# Fitting a helical minibinder to a VOC domain-containing protein

How does a helix grip a surface built largely from loops and prolines? This site on a VOC domain-containing protein mixes proline rings and other small nonpolar groups with exposed backbone and a few charges. A binder has to cover the greasy parts without stranding polar atoms away from water.

The target sequence is: MTHSWPSHLEVGAVRFARPTAKYDDVLVFYRDVLGLPVLAQWRGHHGYDGVVLGLPGTPVHMELLQHGDPPHIPEPHPENQLVLYLRGPEAVAAAVRRLAEHGHSPVPSANPYWPEHGAVLFQDPDGWQVVLAPWVFGEEPPPTA

The 76-residue minibinder starts as: DDDDLSDETRAFLDAFLAFLAAYRNSFRDLFEEFRDSGTSGGSRRKFLRELKSFIRSAINFFRNFFRSFLRRLRRQ

Structure prediction before any mutation:
């Protein structure tokens, strides 16, 4: 049984866009380390360079932007997170291995929920966390200890 | 001499060792951060909280990972 959506709000895709003062480093993290596909890229469009990265298997995109004259970009809150629900612990292990091979190590979680259910957290070069969870929300319950 | 592990067991061990290595680096970084921040009561509490977080994460992930490995062996 599914929940009904408002008839006037039928979302066909989602994009999160964020500015970064560390564009090249953050792009390397998501494109090269995590392996997210590039869906679009541009330079010098109204003063912006940008890239749109896909999240495979979903209609969700992440956009990274830099400006030639960048404004102040506030530090993220420690729990500003991109949560990737992966299909089982083997997928998480593979992602952890790939991140470790590129010099990244797990970071602690302020919320005990994630470690309680076997999720592993990393931090991108801007300080946003990436949560790798070994279950798919809505398809299965989180693993128990 | 014969040193044949199944491909699945070899993959499990490789993944496990990589996971341990990643967390070893995290513990090293945590220790260095604590050492560099001094030994105030606040620094000590933060260190112990984060250490607990790492230990809990590693144990719970490994338990789930190992349980999944055993399920795959039973399906064969």
């Amino acid at each position: 049984m599914t929940h009904s959506w408002p008839s006037h709000l039928e979302v066909g895709a989602v994009r999160f866009a964020r500015p970064t003062a560390k564009y090249d480093d953050v792009l390397v993290f998501y494109r090269d380390v995590l392996g997210l596909p590039v869906l679009a890229q541009w330079r010098g469009h109204h003063g912006y360079d940008g890239v749109v990265l896909g999240l495979p298997g979903t209609p969700v995109h992440m956009e990274l932007l830099q400006h030639g004259d960048p404004p102040h970009i506030p530090e993220p809150h420690p729990e500003n997170q991109l949560v990737l629900y992966l299909r089982g612990p083997e997928a998480v292990a593979a992602a952890v291995r790939r991140l470790a091979e590129h010099g990244h190590s797990p970071v602690p979680s302020a919320n005990p929920y994630w470690p309680e259910h076997g999720a592993v957290l990393f931090q991108d070069p801007d300080g946003w966390q990436v949560v790798l969870a070994p279950w798919v929300f809505g398809e299965e319950p989180p693993p128990t200890a | 001499d014969d040193d044949d592990l199944s491909d699945e067991t070899r993959a499990f061990l490789d993944a496990f060792l990589a996971f341990l290595a990643a967390y070893r680096n995290s513990f090293r970084d945590l220790f260095e951060e604590f050492r560099d921040s001094g030994t105030s009561g606040g620094s000590r509490r933060k260190f112990l909280r984060e250490l607990k977080s790492f230990i809990r994460s590693a144990i719970n992930f490994f338990r789930n990972f190992f349980r999944s490995f055993l399920r795959r062996l039973r399906r064969q």

Every verdict on binding here, like every structure, comes from computation rather than measurement. Each trial mutates the working design, meaning the best binder so far, and target residues are always identified as such.

## The middle of the interface

Do A to S at position 22 and S to Q at position 57 impair binding? Yes, predicted binding is severely impaired, and the variant cannot be placed reliably on the target. In the starting binder, A22 rests against target P106, while S57 touches target P115 and hydrogen-bonds to the backbone of target A119. Glutamine may be too long for that space, though either mutation could be responsible.

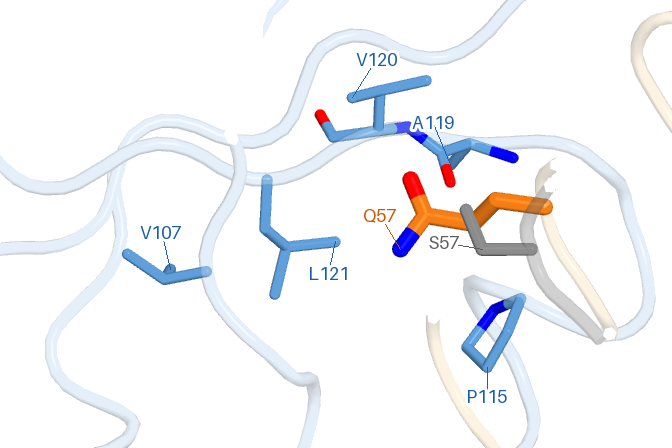
S to Q at position 57, laid onto the earlier pose near target P115 and A119, with the old side chain gray, the new one orange and target residues blue. Dashes in these pictures mark polar contacts in a single prediction; the description keeps to bonds found in a majority of the models.

Will the target be bound less tightly after Y to W at position 23, N to H at 60, F to Y at 61 and R to H at 63? Yes, far less tightly, by prediction, and no convincing complex forms. The binder's F61 normally covers target P89, V92, A93, G118 and V120, a largely nonpolar patch that may resist a tyrosine hydroxyl. The other mutations remain suspects too.

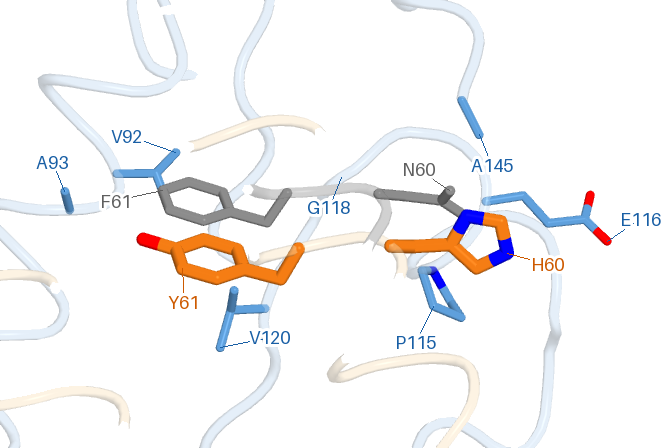
F to Y at position 61 and N to H at 60, near target V92, P115, E116 and V120.

Do N to H at position 60 and F to I at 61 make the binder stickier? No, it is predicted to be much less sticky, with no dependable bound arrangement. The original N60 hydrogen-bonds to the target backbone at P115 and E116. Histidine may miss that geometry, or isoleucine, which branches close to its backbone, may fit the nonpolar patch poorly.

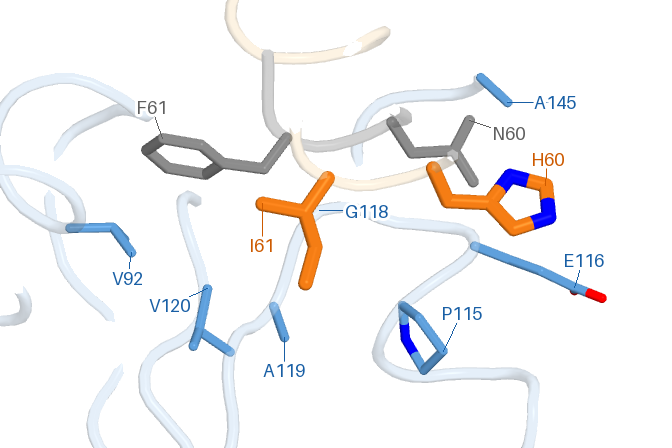
N to H at position 60 and F to I at 61, near target V92, P115 and E116.

## The target loop around P106 and P108

Is the association less stable with A to F at position 22, N to K at 25, E to F at 50 and R to K at 72? Yes, the modelled association is far less stable, and its geometry is uncertain. The binder's A22 and E50 lie against target P106 and P108, respectively. Aromatic rings often suit proline, but a space occupied by alanine may be too cramped for one.

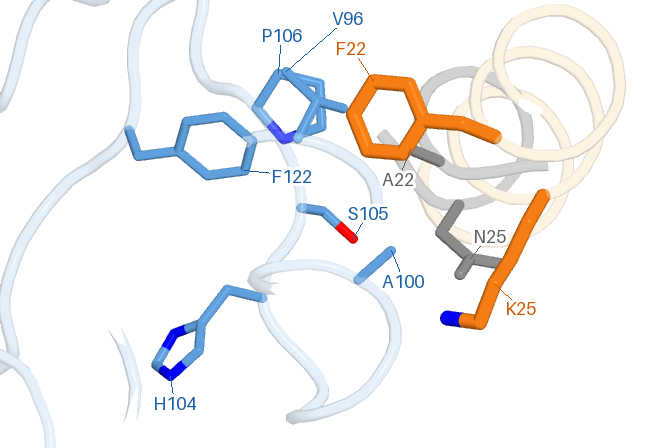
A to F at position 22 and N to K at 25, near target S105 and P106.

How would you rate Y to F at position 23, S to A at 26, F to L at 54 and F to L at 65? Most likely beneficial: predicted binding improves, and this becomes the working design. F23 keeps tyrosine's contacts with target P106 and V120, while A26 trades a backbone hydrogen bond for packing against target P106. The leucines cover less ground, L54 retaining target V107 and P108, and L65 target P89 and E90.

Elsewhere, the binder's D29 and N64 gain hydrogen bonds to target S105 and the H117 backbone, respectively, while S57 loses its bond. Shedding hydroxyls beside a nonpolar proline may help, but no mutation can be credited alone.

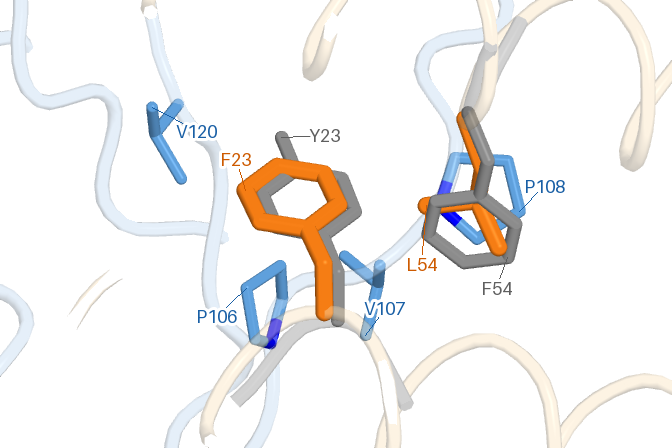
F to L at position 54 and Y to F at 23, near target P106, V107, P108 and V120.

Would you keep a variant with E to A at position 50 and L to F at 54? Drop it, since predicted binding suffers. A50 still meets target P108, and F54 regains target P106, but the binder's F61 loses target V120. The larger ring may nudge the helix, or the lost glutamate may matter.

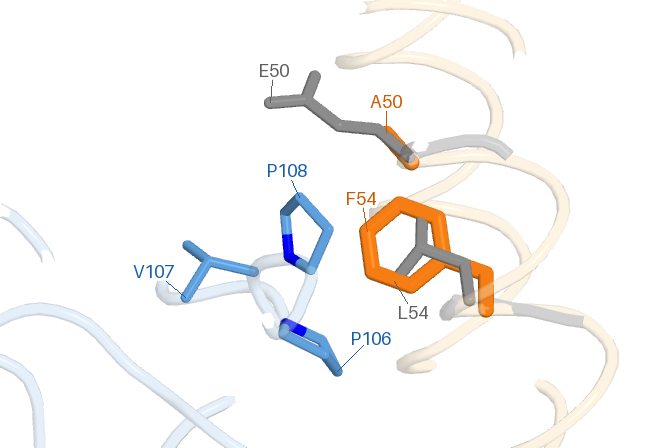
L to F at position 54 and E to A at 50, beside target P106, V107 and P108.

Do A to S at position 22 and L to S at 54 impair binding? Yes, computed binding is impaired. S22 stays against target P106, but S54 only grazes target P108 and gives up V107. The binder's L30 now reaches that proline, while D29 loses its hydrogen bond. Serine is probably too small and polar to replace leucine here.

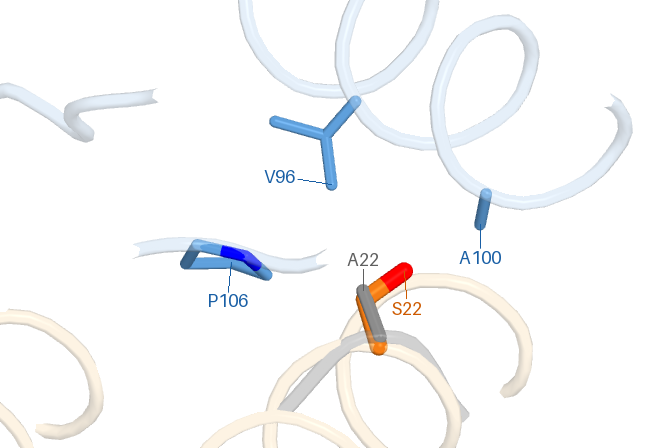
A to S at position 22, near target V96, A100 and P106.

## The nonpolar patch and its neighbors

Is the target held less tightly after F to W at position 61, R to L at 63, L to F at 65 and S to P at 68? Yes, much less tightly in the prediction. W61 retains only target A93, whereas F65 keeps leucine's partners. L63 loses a hydrogen bond to the target's P143 backbone, and P68 loses one to target E90. Tryptophan may be too bulky, and proline may also distort the helix.

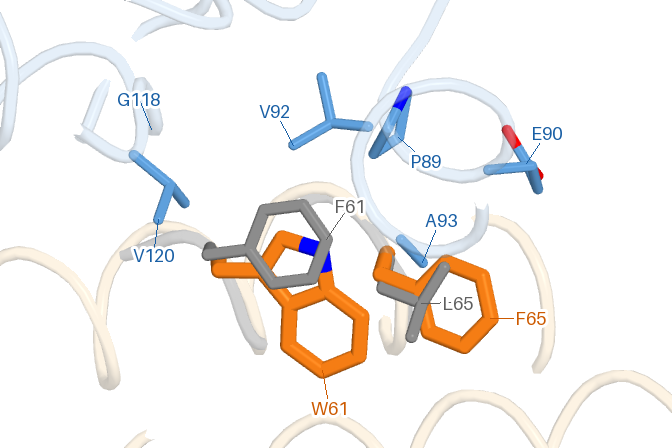
F to W at position 61 and L to F at 65, near target P89, E90 and A93.

Does the binder become stickier with F to R at position 23, E to W at 50, F to L at 61 and F to G at 69? No, it is expected to be far less sticky, and no trustworthy complex emerges. Arginine would bring charge to where F23 covers target P106 and V120, and glycine could loosen the second helix. Both explanations are plausible, but neither is isolated.

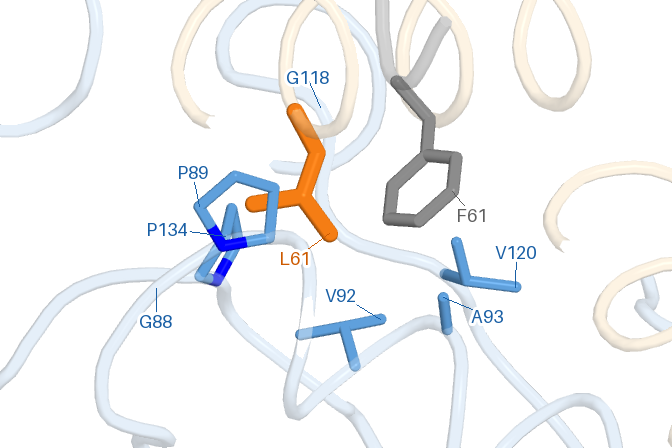
F to L at position 61, laid onto the earlier pose near target P89, V92 and V120.

Do A to W at position 22, A to Y at 26, L to I at 54 and S to R at 68 destabilize the association? Yes, predicted stability falls sharply, leaving the binder without a clear placement. Both alanines sit against target P106, so large rings would probably crowd it. The hydrogen bond from S68 to target E90 is also at stake.

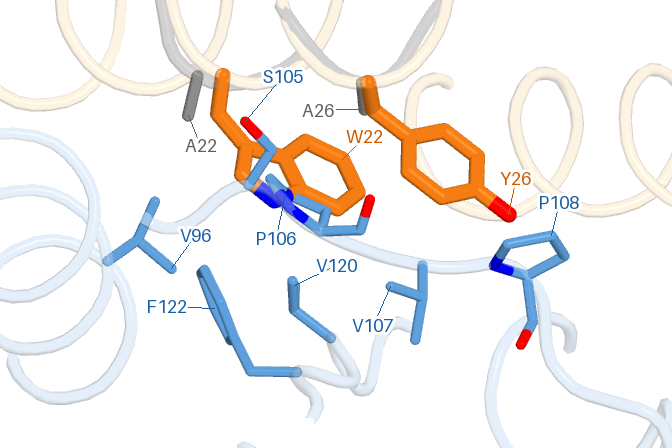
A to W at position 22 and A to Y at 26, laid onto the earlier pose around target P106.

What is your rating of E to D at position 50, R to E at 56, F to L at 61 and R to Y at 67? Most likely neutral for predicted binding, so the working design stays. D50 keeps target P108, E56 keeps target P115 but loses E116, and Y67 finds no lasting partner.

L61 holds target P89 and V92 while releasing A93 and V120. Its neighbors may compensate: L65 reaches target A93, L54 reaches target P106, and S57 recovers its backbone bond. An aromatic ring at position 61 thus appears dispensable in this setting.

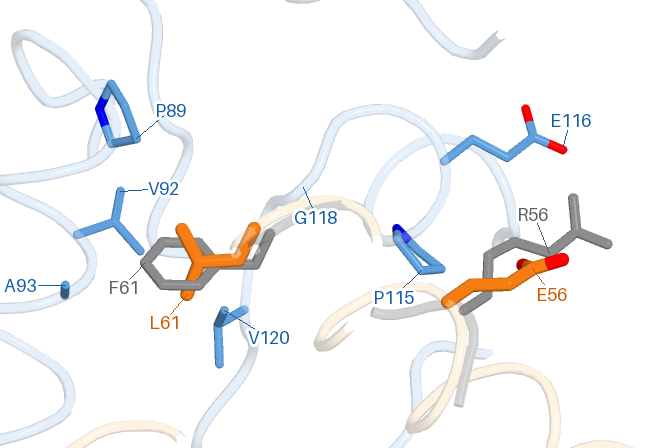
F to L at position 61 and R to E at 56, near target P89, V92, P115 and E116.

Would you keep or drop A to G at position 22 with D to H at 29? Drop it, as modelled binding suffers greatly. G22 merely brushes target S105 and P106, H29 loses aspartate's hydrogen bond to target S105, and the binder's F61 slips off target P89. Alanine's methyl group may supply both packing and helix stability that glycine lacks.

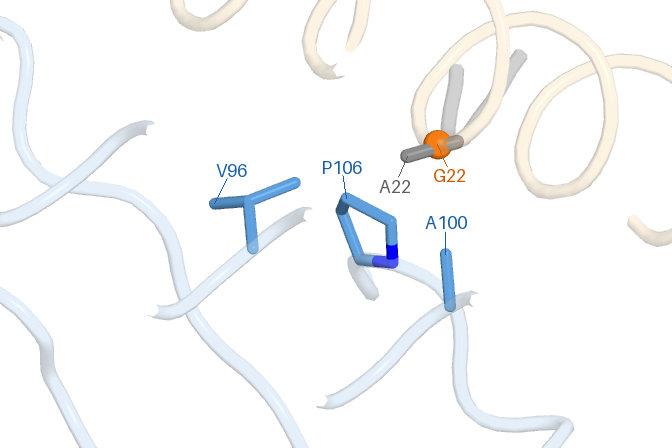
A to G at position 22, near target V96, A100 and P106.

Is binding impaired by D to Y at position 14, A to F at 15, R to M at 63 and F to T at 69? Yes, heavily, according to the prediction, which yields no reliable bound structure. D14, A15 and F69 hardly meet the target, so their contacts explain little. New rings might crowd the target helix around A93 and R97, and methionine cannot reproduce R63's hydrogen bond to the target backbone.

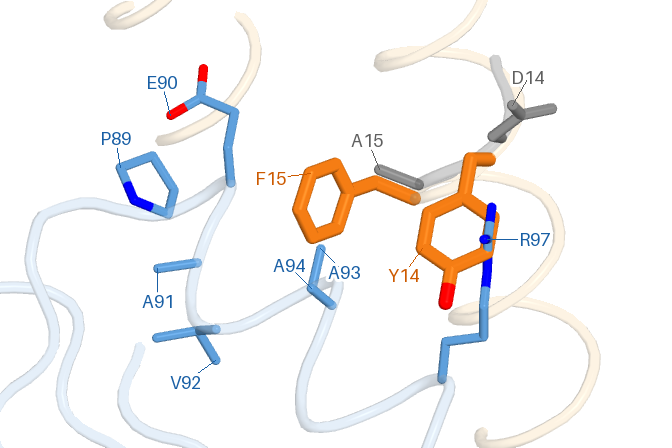
A to F at position 15 and D to Y at 14, laid onto the earlier pose near target A93 and R97.

Will the target be bound less tightly after A to W at position 22 and F to Y at 61? Yes, the expected grip is far weaker, and the binder's placement is unresolved. Bulk against target P106 and a hydroxyl in the nonpolar patch are again plausible causes, though this pairing cannot separate them.

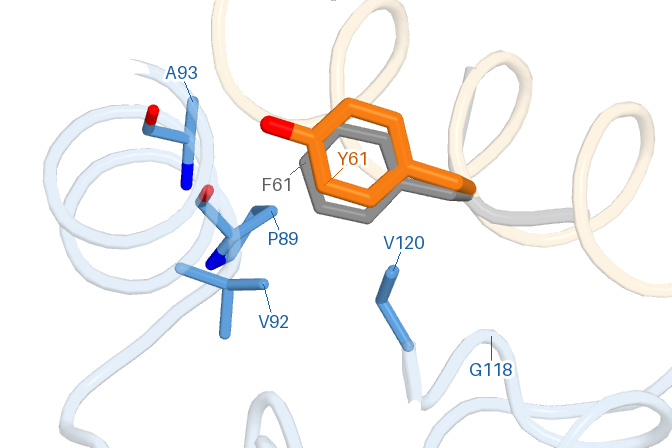
F to Y at position 61, laid onto the earlier pose near target P89, V92, A93 and V120.

## The target's tail, the rim and the central loops

Do N to L at position 64 and R to K at 72 make the binder stickier? Yes, it is predicted to be stickier, and both mutations join the working design. L64 gives up asparagine's hydrogen bond to the target's H117 backbone and nestles against target P89, P143 and A145. K72 forms a salt bridge with target E90, which arginine was only skimming.

The binder's R63 and R67 also hydrogen-bond to the target backbone at A145 and T144, respectively. Leucine may help gather this tail against the binder, though the salt bridge could contribute too.

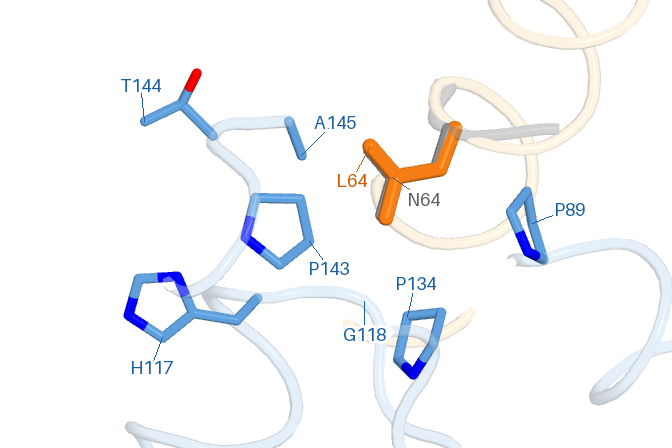
N to L at position 64, among target P89, H117, P143 and A145.

Is the association less stable after A to M at position 22, S to L at 57, R to V at 63 and K to R at 72? Yes, computed stability drops steeply, with no credible docking. Larger side chains at 22 and 57 may push against the target near P106 and P115, while valine cannot make R63's hydrogen bond to target A145.

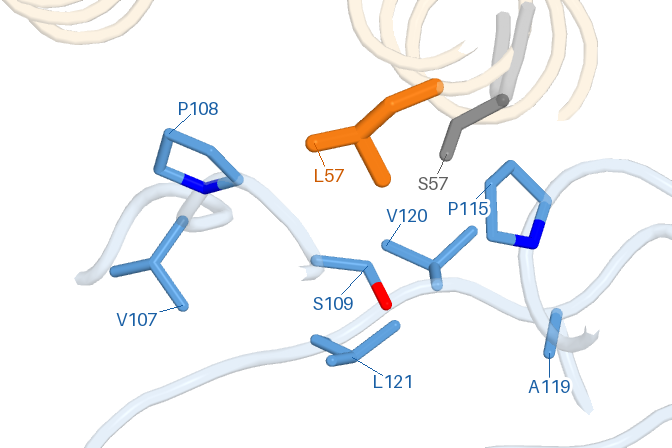
S to L at position 57, near target V107, P115 and A119.

How do you rate A to D at position 15 with N to G at 25? Neutral, most likely: predicted binding is about the same, and neither is carried forward. D15 meets target A93 and forms a salt bridge with target R97, while G25 remains marginal beside target S105. However, the binder's R63 and R67 lose their hydrogen bonds to the tail, perhaps cancelling the gain.

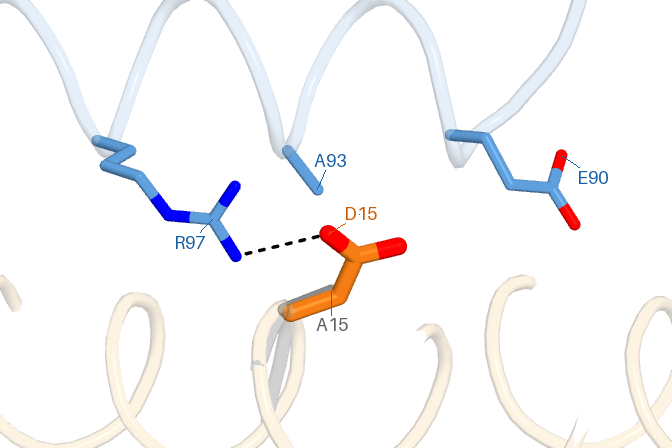
A to D at position 15, near target E90, A93 and R97.

Would you keep F to W at position 23 with D to Y at 29? Drop it, because predicted binding suffers badly. W23 keeps target P106 but loses V120, and Y29 makes no consistent contact. The whole binder shifts, with F61 also leaving target V120 and R63 losing its bond to the tail. Tryptophan may be too large to sit where phenylalanine does.

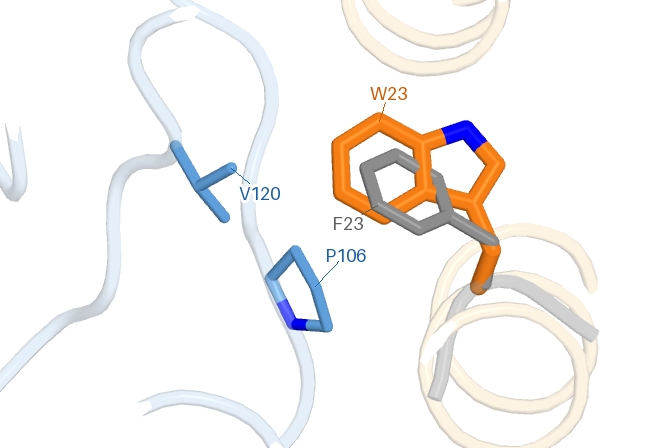
F to W at position 23, beside target P106 and V120.

## The whole interface

The best design combines Y to F at position 23, S to A at 26, F to L at 54, N to L at 64, F to L at 65 and R to K at 72. Its interface is modelled with confidence, and it is predicted to bind far better than the starting design.

Its sequence is: DDDDLSDETRAFLDAFLAFLAAFRNAFRDLFEEFRDSGTSGGSRRKFLRELKSLIRSAINFFRLLFRSFLRKLRRQ

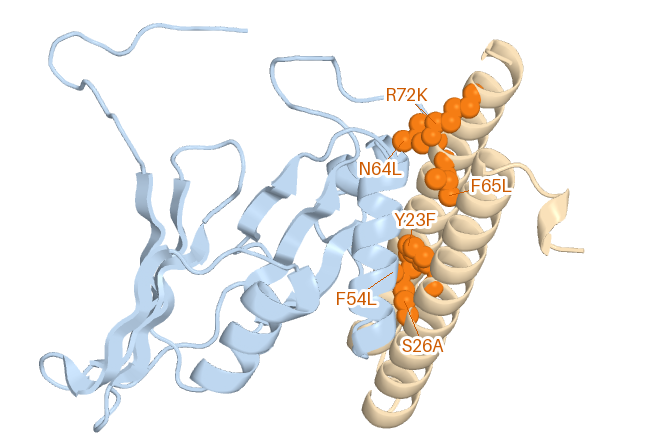
The final complex, with the target pale blue, the binder pale orange and side chains that differ from the start as orange spheres.

What does this target want from a binder? Since mutations always come in groups here, each preference is an inference. The predictions favor a closely fitted nonpolar face: alanines at 22 and 26 against target P106, phenylalanine at 23 across target P106 and V120, and leucine at 54 on target V107 and P108. They favor phenylalanine at 61 on the patch around target V92, with leucine tolerated in one combination, and leucines at 64 and 65 beside target P89.

Around that face, they favor polar side chains with specific partners: S53, N60, R63 and R67 bonding to the target's backbone, and S68 and K72 engaging target E90. They disfavor variants carrying bulky residues or glycine at 22, long side chains at 57, tryptophan at 23 or 61, or polar groups within the nonpolar face, such as arginine at 23, serine at 54 and tyrosine at 61.